Reading a minibinder's interface with a PRD domain-containing protein

The binder covers a mostly helical surface of a PRD domain-containing protein from Bacillaceae, where leucines, valines and aromatic rings lie among polar and charged side chains. It is a 93-residue minibinder that meets this surface mainly with its first and fourth helices.

Target sequence: MDASLKERIDLLHNTNQINDDIFHRLPDIFEKVEKFLDVKLTEENAGSFASHISVALQRISEKKAVTEIAAELETVIEKNPDFYQYAKQLLSENSGDVDINAEAAFITLYFCLLTGRENE

Starting binder: QEKEKKKEELIEKLKKLIEEFKEQFIKLVKALYKILPGDEKKKKKKRKKKKDDTEDEEREKEERLFKRLLKVFDKFFKADMNFFEENVEKFLQ

Predicted complex (target, then binder):
């Protein structure tokens, strides 16, 4: 894990923004994302993503997931079904019965940004 | 005393992170704009006839597009910001 991303995640944990379970899962999650997208995650390209997915996982654990998918996000997931499926797999590992589809749709947009696919 | 100073230092770092997070949402709006097809993408000025009479119309179209894109992020941005605010309050207690 990038050292600056680790500092960011440590800060979120030390300020009670994420619980211990999420904190300990994040390094593996980032590694999985790096392998799936074939990118290196750094503070510069992924600081916002790291903060968002951390807080999204915490929302899911508290059963406070966002559930509305805007029409524009439906377009994103229709154009990027592989990213959307993978985002759902990542978020579902600890979601129980929580509807994670909207959260995954937004993560799909981050995947597009991380890979530059939005330029296609 | 040392605990209180450490707590204040962590909160200042978190506030800085939150401000950077707000700025980075602009990158997401731009990415969504590039992904969207059709009329939204046509904002790139392929207009050959509208140059001389429609500056207010172009501004209004840009404002409507911006408001639509902000609606996409409104749920997620508010969810993230509300979550930070609630947990900062718990942390300070």
């Amino acid at each position: 894990m990038d050292a600056s991303l680790k500092e960011r995640i440590d800060l979120l944990h030390n300020t009670n923004q994420i619980n211990d379970d999420i904190f300990h899962r994040l390094p593996d999650i980032f590694e999985k994302v790096e392998k799936f997208l074939d990118v290196k995650l750094t503070e510069e390209n992924a600081g916002s993503f790291a903060s968002h997915i951390s807080v999204a996982l915490q929302r899911i654990s508290e059963k406070k997931a966002v559930t509305e998918i805007a029409a524009e996000l439906e377009t994103v997931i229709e154009k990027n079904p592989d990213f959307y499926q993978y985002a759902k797999q990542l978020l579902s590992e600890n979601s129980g019965d929580v509807d994670i589809n909207a959260e995954a749709a937004f993560i799909t947009l981050y995947f597009c940004l991380l890979t530059g696919r939005e330029n296609e | 005393q040392e605990k209180e100073k450490k707590k204040e230092e962590l909160i200042e770092k978190l506030k800085k992170l939150i401000e950077e997070f707000k700025e980075q949402f602009i990158k997401l709006v731009k990415a969504l704009y590039k992904i969207l097809p059709g009329d939204e993408k046509k904002k790139k000025k392929k207009r050959k006839k509208k140059k001389d009479d429609t500056e207010d119309e172009e501004r209004e179209k840009e404002e409507r597009l911006f408001k639509r894109l902000l609606k996409v992020f409104d749920k997620f941005f508010k969810a993230d910001m509300n979550f930070f605010e609630e947990n900062v309050e718990k942390f300070l207690q």

All structures and outcomes here are predictions, with no experiment behind them. Each variant is built on the running best and compared with it. Mutations are always in the binder, and the residues they are said to touch belong to the target.

Problem: Binder Phe76, in helix 4, rests against target His52, Val66, Leu73, Ala102, Glu103 and Phe106. Would you keep p.Phe76Asn or drop it?

Solution: Either way; predicted binding hardly shifts, so the starting design stays. Asn76 touches only Phe106, which suggests that the ring's broad contact is dispensable.

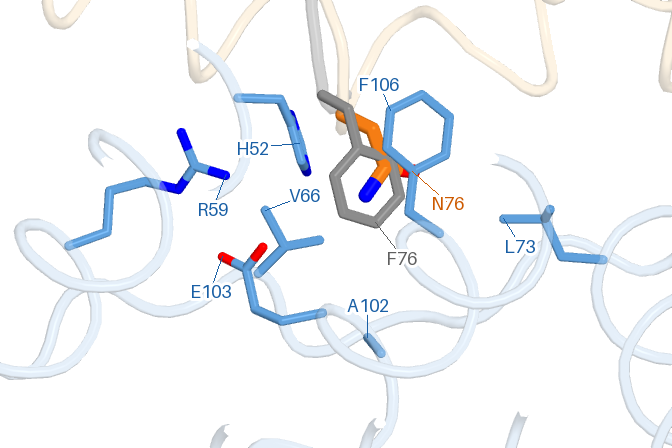
The p.Phe76Asn site near target His52, Leu73 and Phe106, with the old side chain gray, the new one orange and target residues blue. Each close-up shows one of several predicted models, with close polar atoms joined by dashes; the text goes by what most predictions agree on, which may be fewer bonds.

Problem: Binder Gln24, in helix 1, lies against target Ser48. Does p.Gln24Thr impair binding?

Solution: No; predicted binding is left intact, and the running best stands. The shorter threonine still reaches Ser48, so glutamine's length seems unnecessary.

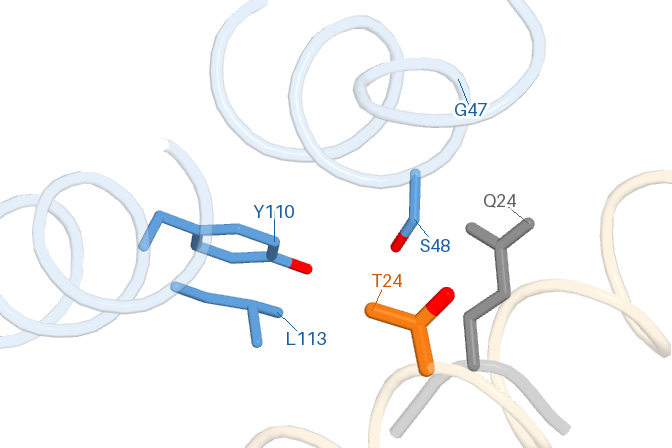
The p.Gln24Thr site with target Ser48, Tyr110 and Leu113.

Problem: Binder Phe21, in helix 1, covers target Ser48, Ser51 and His52. Before p.Phe21Gln goes on the order sheet, does it hurt binding?

Solution: No, it is predicted to help, and this becomes the running best. Gln21 hydrogen-bonds to Tyr110 and to Ser48, including its backbone. An amide probably suits this hydroxyl-rich patch better than a nonpolar ring.

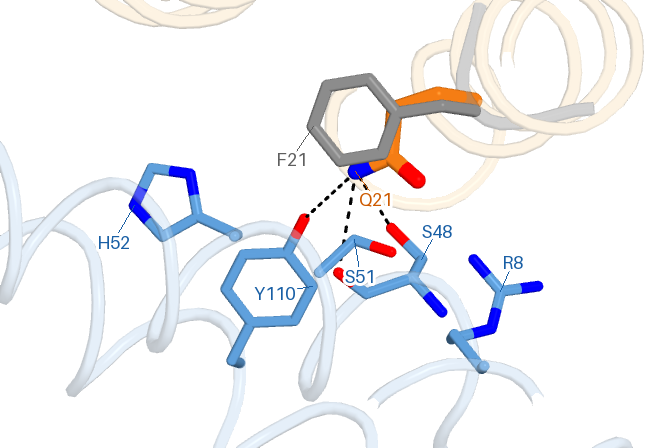
The p.Phe21Gln site with target Ser48, Ser51, His52 and Tyr110.

Problem: Binder Phe73, in helix 4, sits against target Phe106 and Leu109. Would you keep p.Phe73Asp?

Solution: Drop it; predicted binding suffers badly. The complex can no longer be modelled reliably, so new contacts are unknown. Burying a charge against these greasy residues is the likely cost.

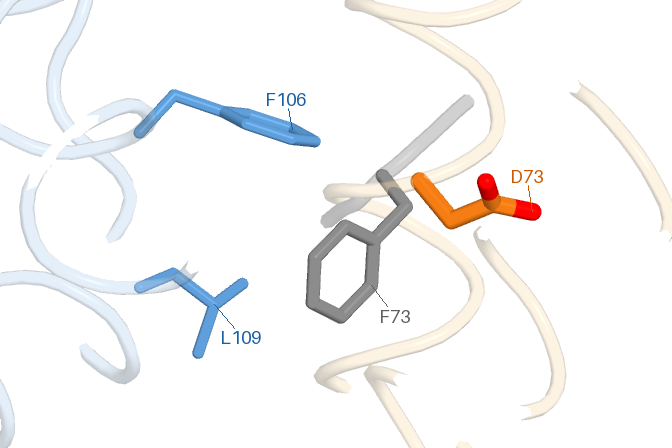
The p.Phe73Asp site with target Phe106 and Leu109.

Problem: In helix 1, binder Leu10 touches target Leu11, while binder Gln21 bonds to Ser48 and Tyr110. Does p.Leu10Trp + p.Gln21Asn impair binding?

Solution: Yes, modelled binding is impaired, and the pair is dropped. Trp10 touches Leu11 and Asn14, but Asn21 loses the hydrogen bonds and only grazes Arg8, Ser48 and Ser51. The amide may now be too short, though tryptophan could share the blame.

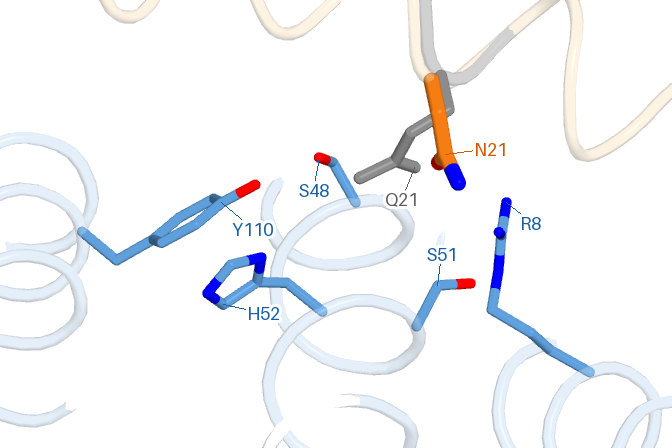
The p.Gln21Asn site with target Ser48, Ser51 and Tyr110.

Problem: Binder Leu10 leans on target Leu11. Would ordering p.Leu10Thr mean giving up some binding?

Solution: No, it is essentially neutral in the prediction, and is not carried forward. Thr10 merely brushes Leu11 and Thr15, so the leucine's contact probably contributes little.

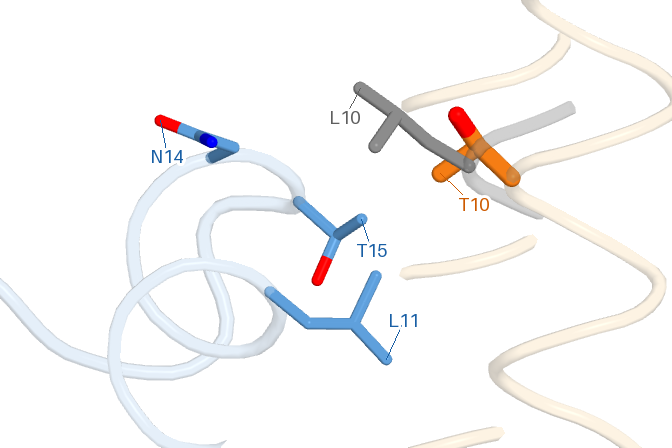
The p.Leu10Thr site with target Leu11, Asn14 and Thr15.

Problem: Binder Leu10 touches target Leu11, and binder Phe84, in helix 4, touches Leu12, Gln17 and Val55. Would you keep p.Leu10Phe + p.Phe84His?

Solution: Either way; computed binding holds level, and the running best stays. Phe10 extends to Asn14 and Thr15, while His84 trades Leu12 and Val55 for a hydrogen bond to Gln17. The binder also loses its salt bridge to target Arg8 and its bond to Tyr110. Gains and losses may cancel.

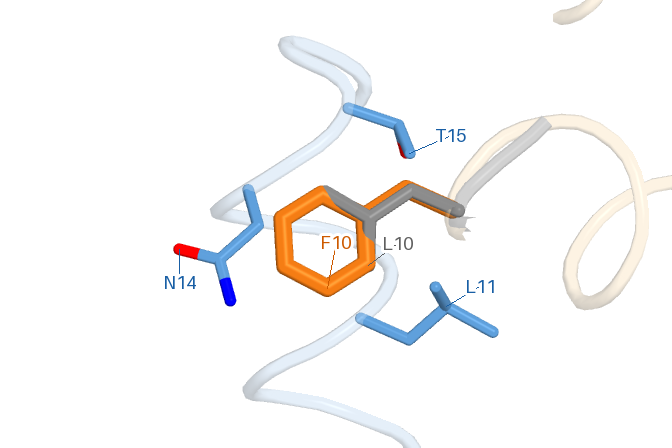
The p.Leu10Phe site with target Leu11, Asn14 and Thr15.

Problem: In helix 4, binder Phe83 meets target Val55, Gln58 and Glu62, and binder Phe91 meets Thr15. Does p.Phe83Leu + p.Phe91Thr impair binding?

Solution: No; expected binding is about the same, and neither is adopted. Leu83 retains Val55 and Gln58, and Thr91 hydrogen-bonds to the backbone of Thr15. Neither ring appears essential.

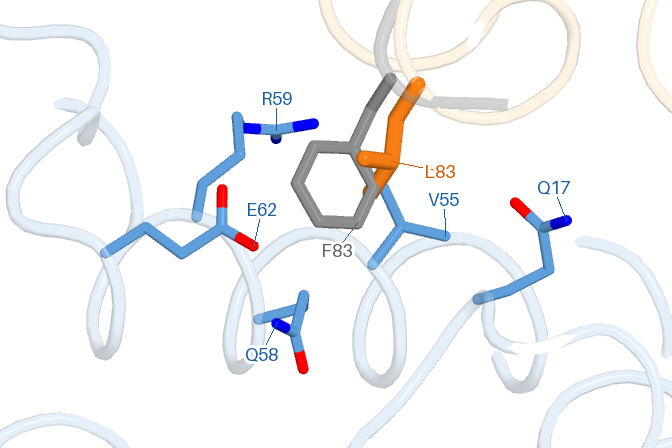
The p.Phe83Leu site with target Val55, Gln58 and Glu62.

Problem: Binder Phe73 contacts target Phe106 and Leu109. Before we order p.Phe73Val, does it hurt binding?

Solution: No, predicted binding improves greatly, giving a new running best. Val73 touches only Phe106, and binder Gln21 loses its bond to Tyr110, so the contacts do not explain the gain. Perhaps a smaller side chain seats better here, provided it is nonpolar, as aspartate is not.

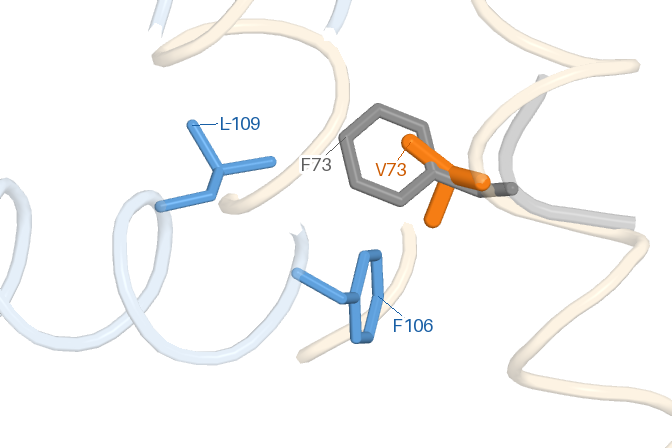
The p.Phe73Val site with target Phe106 and Leu109.

Problem: Binder Leu69, in helix 4, lies against target Glu72. Would you keep p.Leu69Glu?

Solution: Drop it; modelled binding is much poorer. Glu69 makes no lasting contact with the target. Repulsion from Glu72 and lost nonpolar packing are both plausible causes.

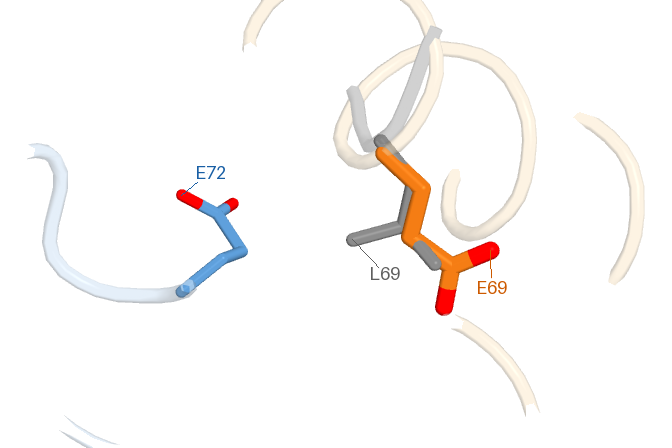
The p.Leu69Glu site with target Glu72.

Problem: Binder Leu36, in the loop after helix 1, rests on target Glu72 and Thr75. Does p.Leu36His impair binding?

Solution: Yes, predicted binding is severely impaired, and the variant is dropped. No trustworthy arrangement of the complex emerges. Leucine may supply a close nonpolar fit that a flat, polar ring cannot.

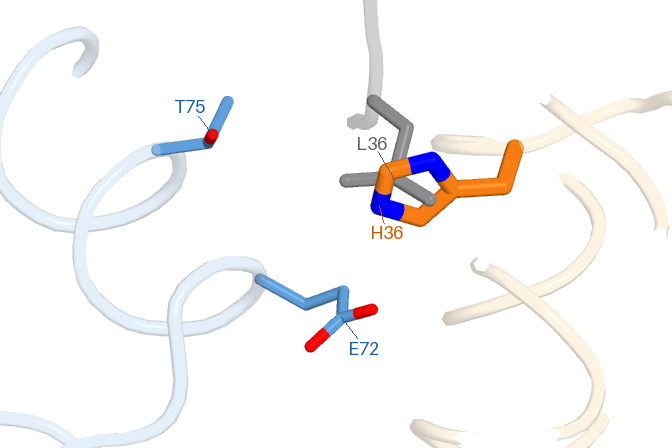
The p.Leu36His variant laid onto the earlier design's pose, with target Glu72 and Thr75.

Problem: Binder Phe76 touches target Val66, Leu73, Ala102, Glu103 and Phe106, and binder Phe84 touches Leu12, Gln17 and Val55. Before p.Phe76Asn + p.Phe84Tyr is ordered, does it hurt binding?

Solution: No, the model says it helps, and both enter the running best. Asn76 keeps only Phe106, and Tyr84 keeps Gln17 and Val55. Elsewhere, binder Lys27 gains target Leu113, while binder Gln21 loses a hydrogen bond to Ser48. Tyrosine may suit this partly polar site, but Asn76 was neutral alone only in an earlier design, so the credit cannot be assigned.

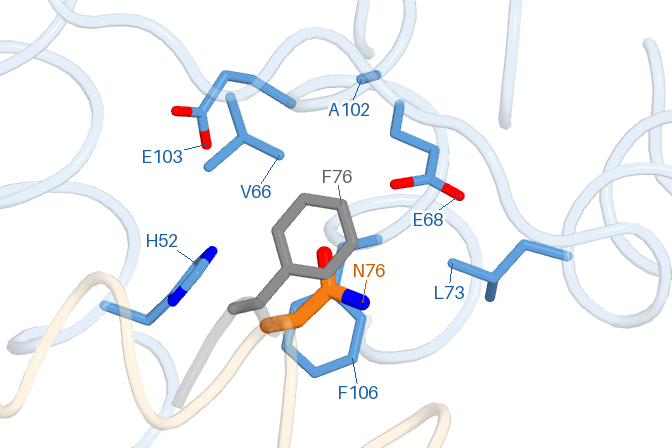
The p.Phe76Asn site with target Val66, Leu73 and Phe106.

Problem: Binder Ile11, in helix 1, grazes target Thr15, and binder Phe91 lies on Thr15 and Asn16. Would you keep p.Ile11Val + p.Phe91Tyr?

Solution: Either way; predicted binding scarcely moves, and the running best is unchanged. Val11 has no persistent target contact, and Tyr91 keeps the same partners. Both changes are probably too conservative to matter.

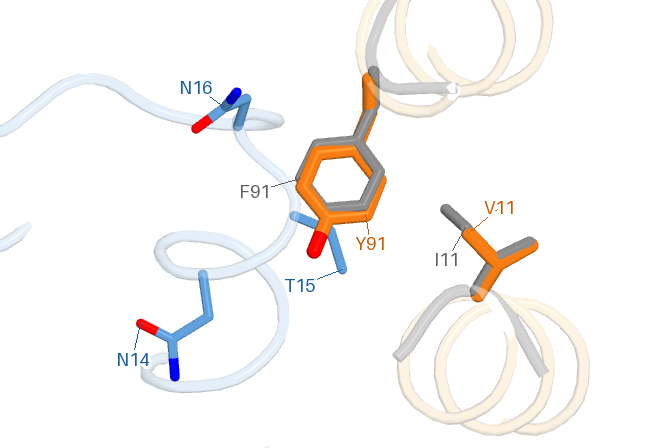
The p.Ile11Val + p.Phe91Tyr sites with target Asn14, Thr15 and Asn16.

Problem: Binder Glu20, in helix 1, forms a salt bridge with target Arg8, close to the like-charged Glu43. Does p.Glu20Asp impair binding?

Solution: No; computed binding is preserved, and Glu20 stays. Aspartate keeps both the salt bridge and the acidic neighbour, so either length seems to serve.

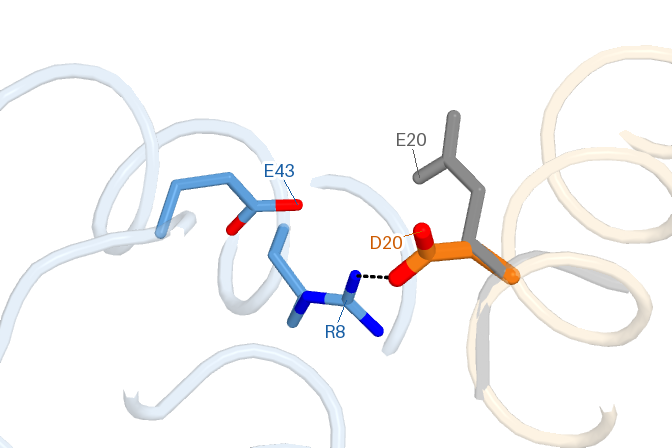
The p.Glu20Asp site with target Arg8 and Glu43.

Problem: Binder Ile11 makes only glancing contact with target Thr15. Would p.Ile11Thr hurt binding if we ordered it?

Solution: Yes, predicted binding suffers, so it is dropped. Thr11 has no stable target contact, and the salt bridge from binder Glu20 to target Arg8 disappears. Similarly sized valine was tolerated, so polarity may unsettle the binder's own packing; the local contacts offer no explanation.

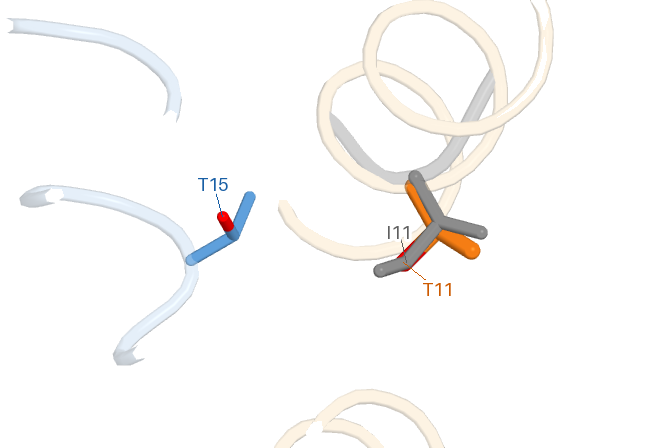
The p.Ile11Thr site with target Thr15.

Problem: Binder Tyr84 rests on target Gln17 and Val55, and binder Phe91 on Thr15 and Asn16. Would you keep p.Tyr84Leu + p.Phe91Tyr?

Solution: Drop it; expected binding falls sharply. Leu84 keeps the same partners, Tyr91 keeps only Asn16, and binder Val73 loses target Phe106. Tyr91 was tolerated earlier, so suspicion falls on position 84, where phenylalanine, histidine and tyrosine all offered a flat ring.

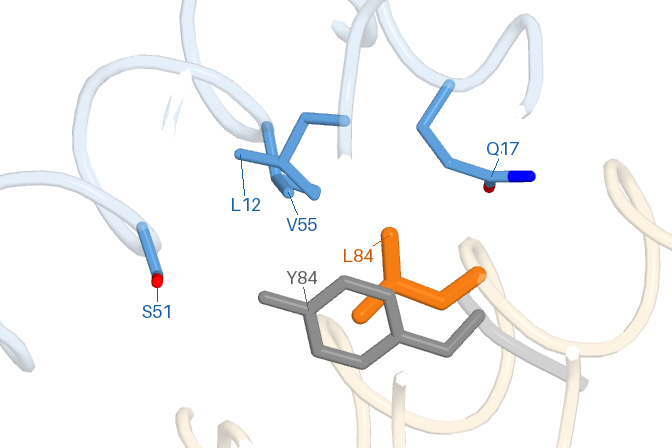
The p.Tyr84Leu site with target Leu12, Gln17 and Val55.

Problem: In helix 1, binder Lys13 touches target Leu11, and binder Leu14 touches Thr15 and Gln17. Does p.Lys13Phe + p.Leu14Asn impair binding?

Solution: Yes, heavily in the prediction, and both are discarded. Phe13 adds Leu12, but Asn14 only skims Gln17, and binder Leu17 loses target Arg8 and Leu11. Added bulk or the lost leucine could be displacing the helix.

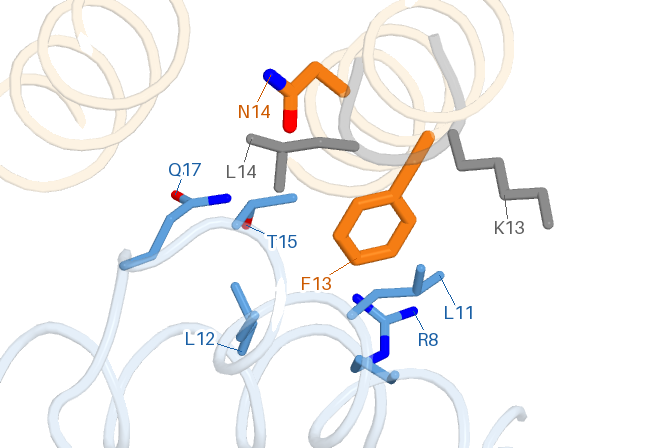
The p.Lys13Phe + p.Leu14Asn sites with target Leu11, Leu12, Thr15 and Gln17.

Problem: Binder Gln24 lies against target Ser48, and binder Ala79, in helix 4, brushes Arg59 and Val66. Before p.Gln24Arg + p.Ala79Gly goes on order, does it hurt binding?

Solution: Yes, modelled binding suffers greatly, and the running best stays. Arg24 gains a salt bridge and a backbone hydrogen bond with Glu43, but approaches the positive Arg8. Gly79 just grazes Arg59. Charge repulsion, or glycine loosening the helix, may outweigh the new bonds.

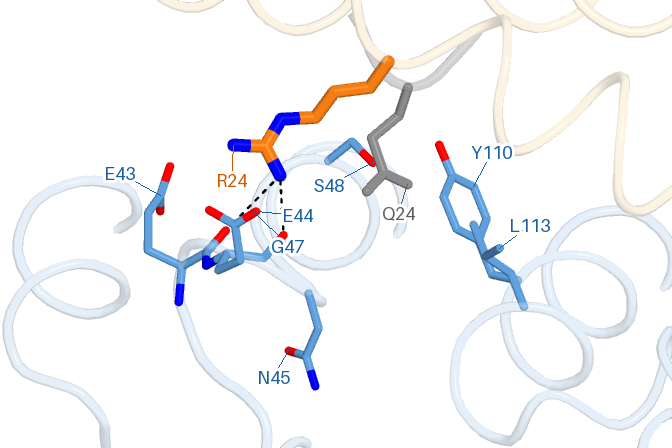
The p.Gln24Arg site with target Glu43 and Ser48.

Problem: Binder Gln24 touches target Ser48, and binder Phe83 touches Val55, Gln58, Arg59 and Glu62. Would you keep p.Gln24Thr + p.Phe83His?

Solution: Keep it; predicted binding improves, making this the running best. Thr24 hydrogen-bonds to Ser48, and His83 bonds to the backbone of Gln17 while staying against Val55 and Gln58. Both plausibly suit their polar surroundings. Thr24 alone was neutral in the starting design, but that does not isolate His83 here.

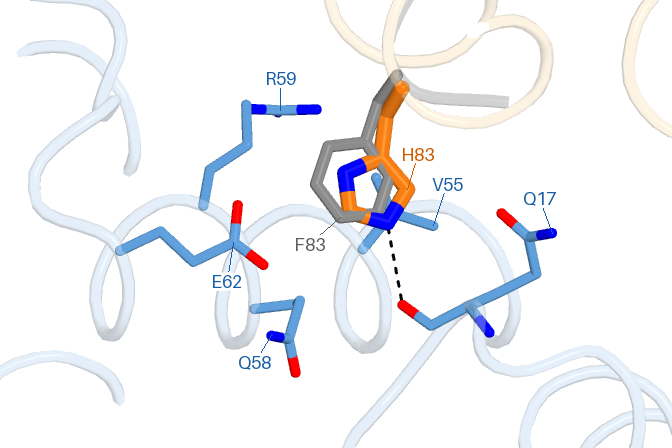
The p.Phe83His site with target Gln17, Val55 and Gln58.

The best design overall carries p.Phe21Gln + p.Gln24Thr + p.Phe73Val + p.Phe76Asn + p.Phe83His + p.Phe84Tyr. Its interface is confidently modelled, and its predicted binding is far better than at the start.

Final binder: QEKEKKKEELIEKLKKLIEEQKETFIKLVKALYKILPGDEKKKKKKRKKKKDDTEDEEREKEERLFKRLLKVVDKNFKADMNHYEENVEKFLQ

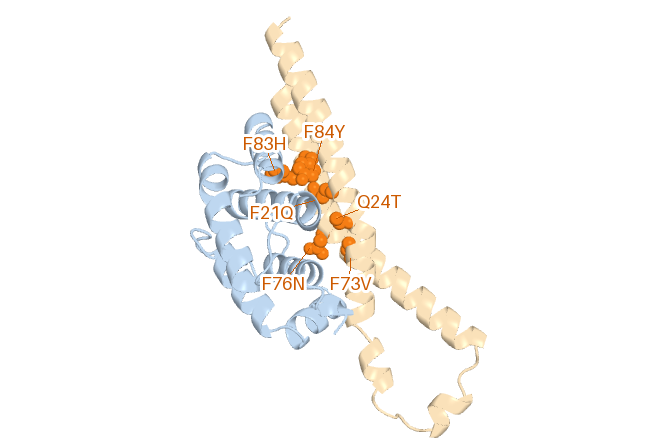
The whole final complex, target pale blue and binder pale orange, with side chains that differ from the start as orange spheres.

The predictions favor nonpolar side chains against target Phe106, Leu109 and the neighbouring Glu72 and Thr75: a compact valine at binder position 73, and leucines at 36 and 69. Binder Leu28, Leu32, Ile35 and Val72 also cover this region, although they were never varied.

Near target Ser48, the models favor uncharged polar residues, with glutamine at binder position 21 and threonine at 24, even though Gln21's hydrogen bonds do not persist. Beside target Gln17 and Val55, they favor histidine at binder position 83 and a ring such as tyrosine at 84, both inferred from paired mutations. Either acid at binder position 20 can pair with target Arg8, and positions 10, 76 and 91 appear forgiving.

The predictions argue against acids at binder positions 69 and 73, histidine at 36 and threonine at 11. Less certainly, because they came in pairs, they disfavor Phe13 with Asn14, Arg24 with Gly79, Trp10 with Asn21, and Leu84 with Tyr91.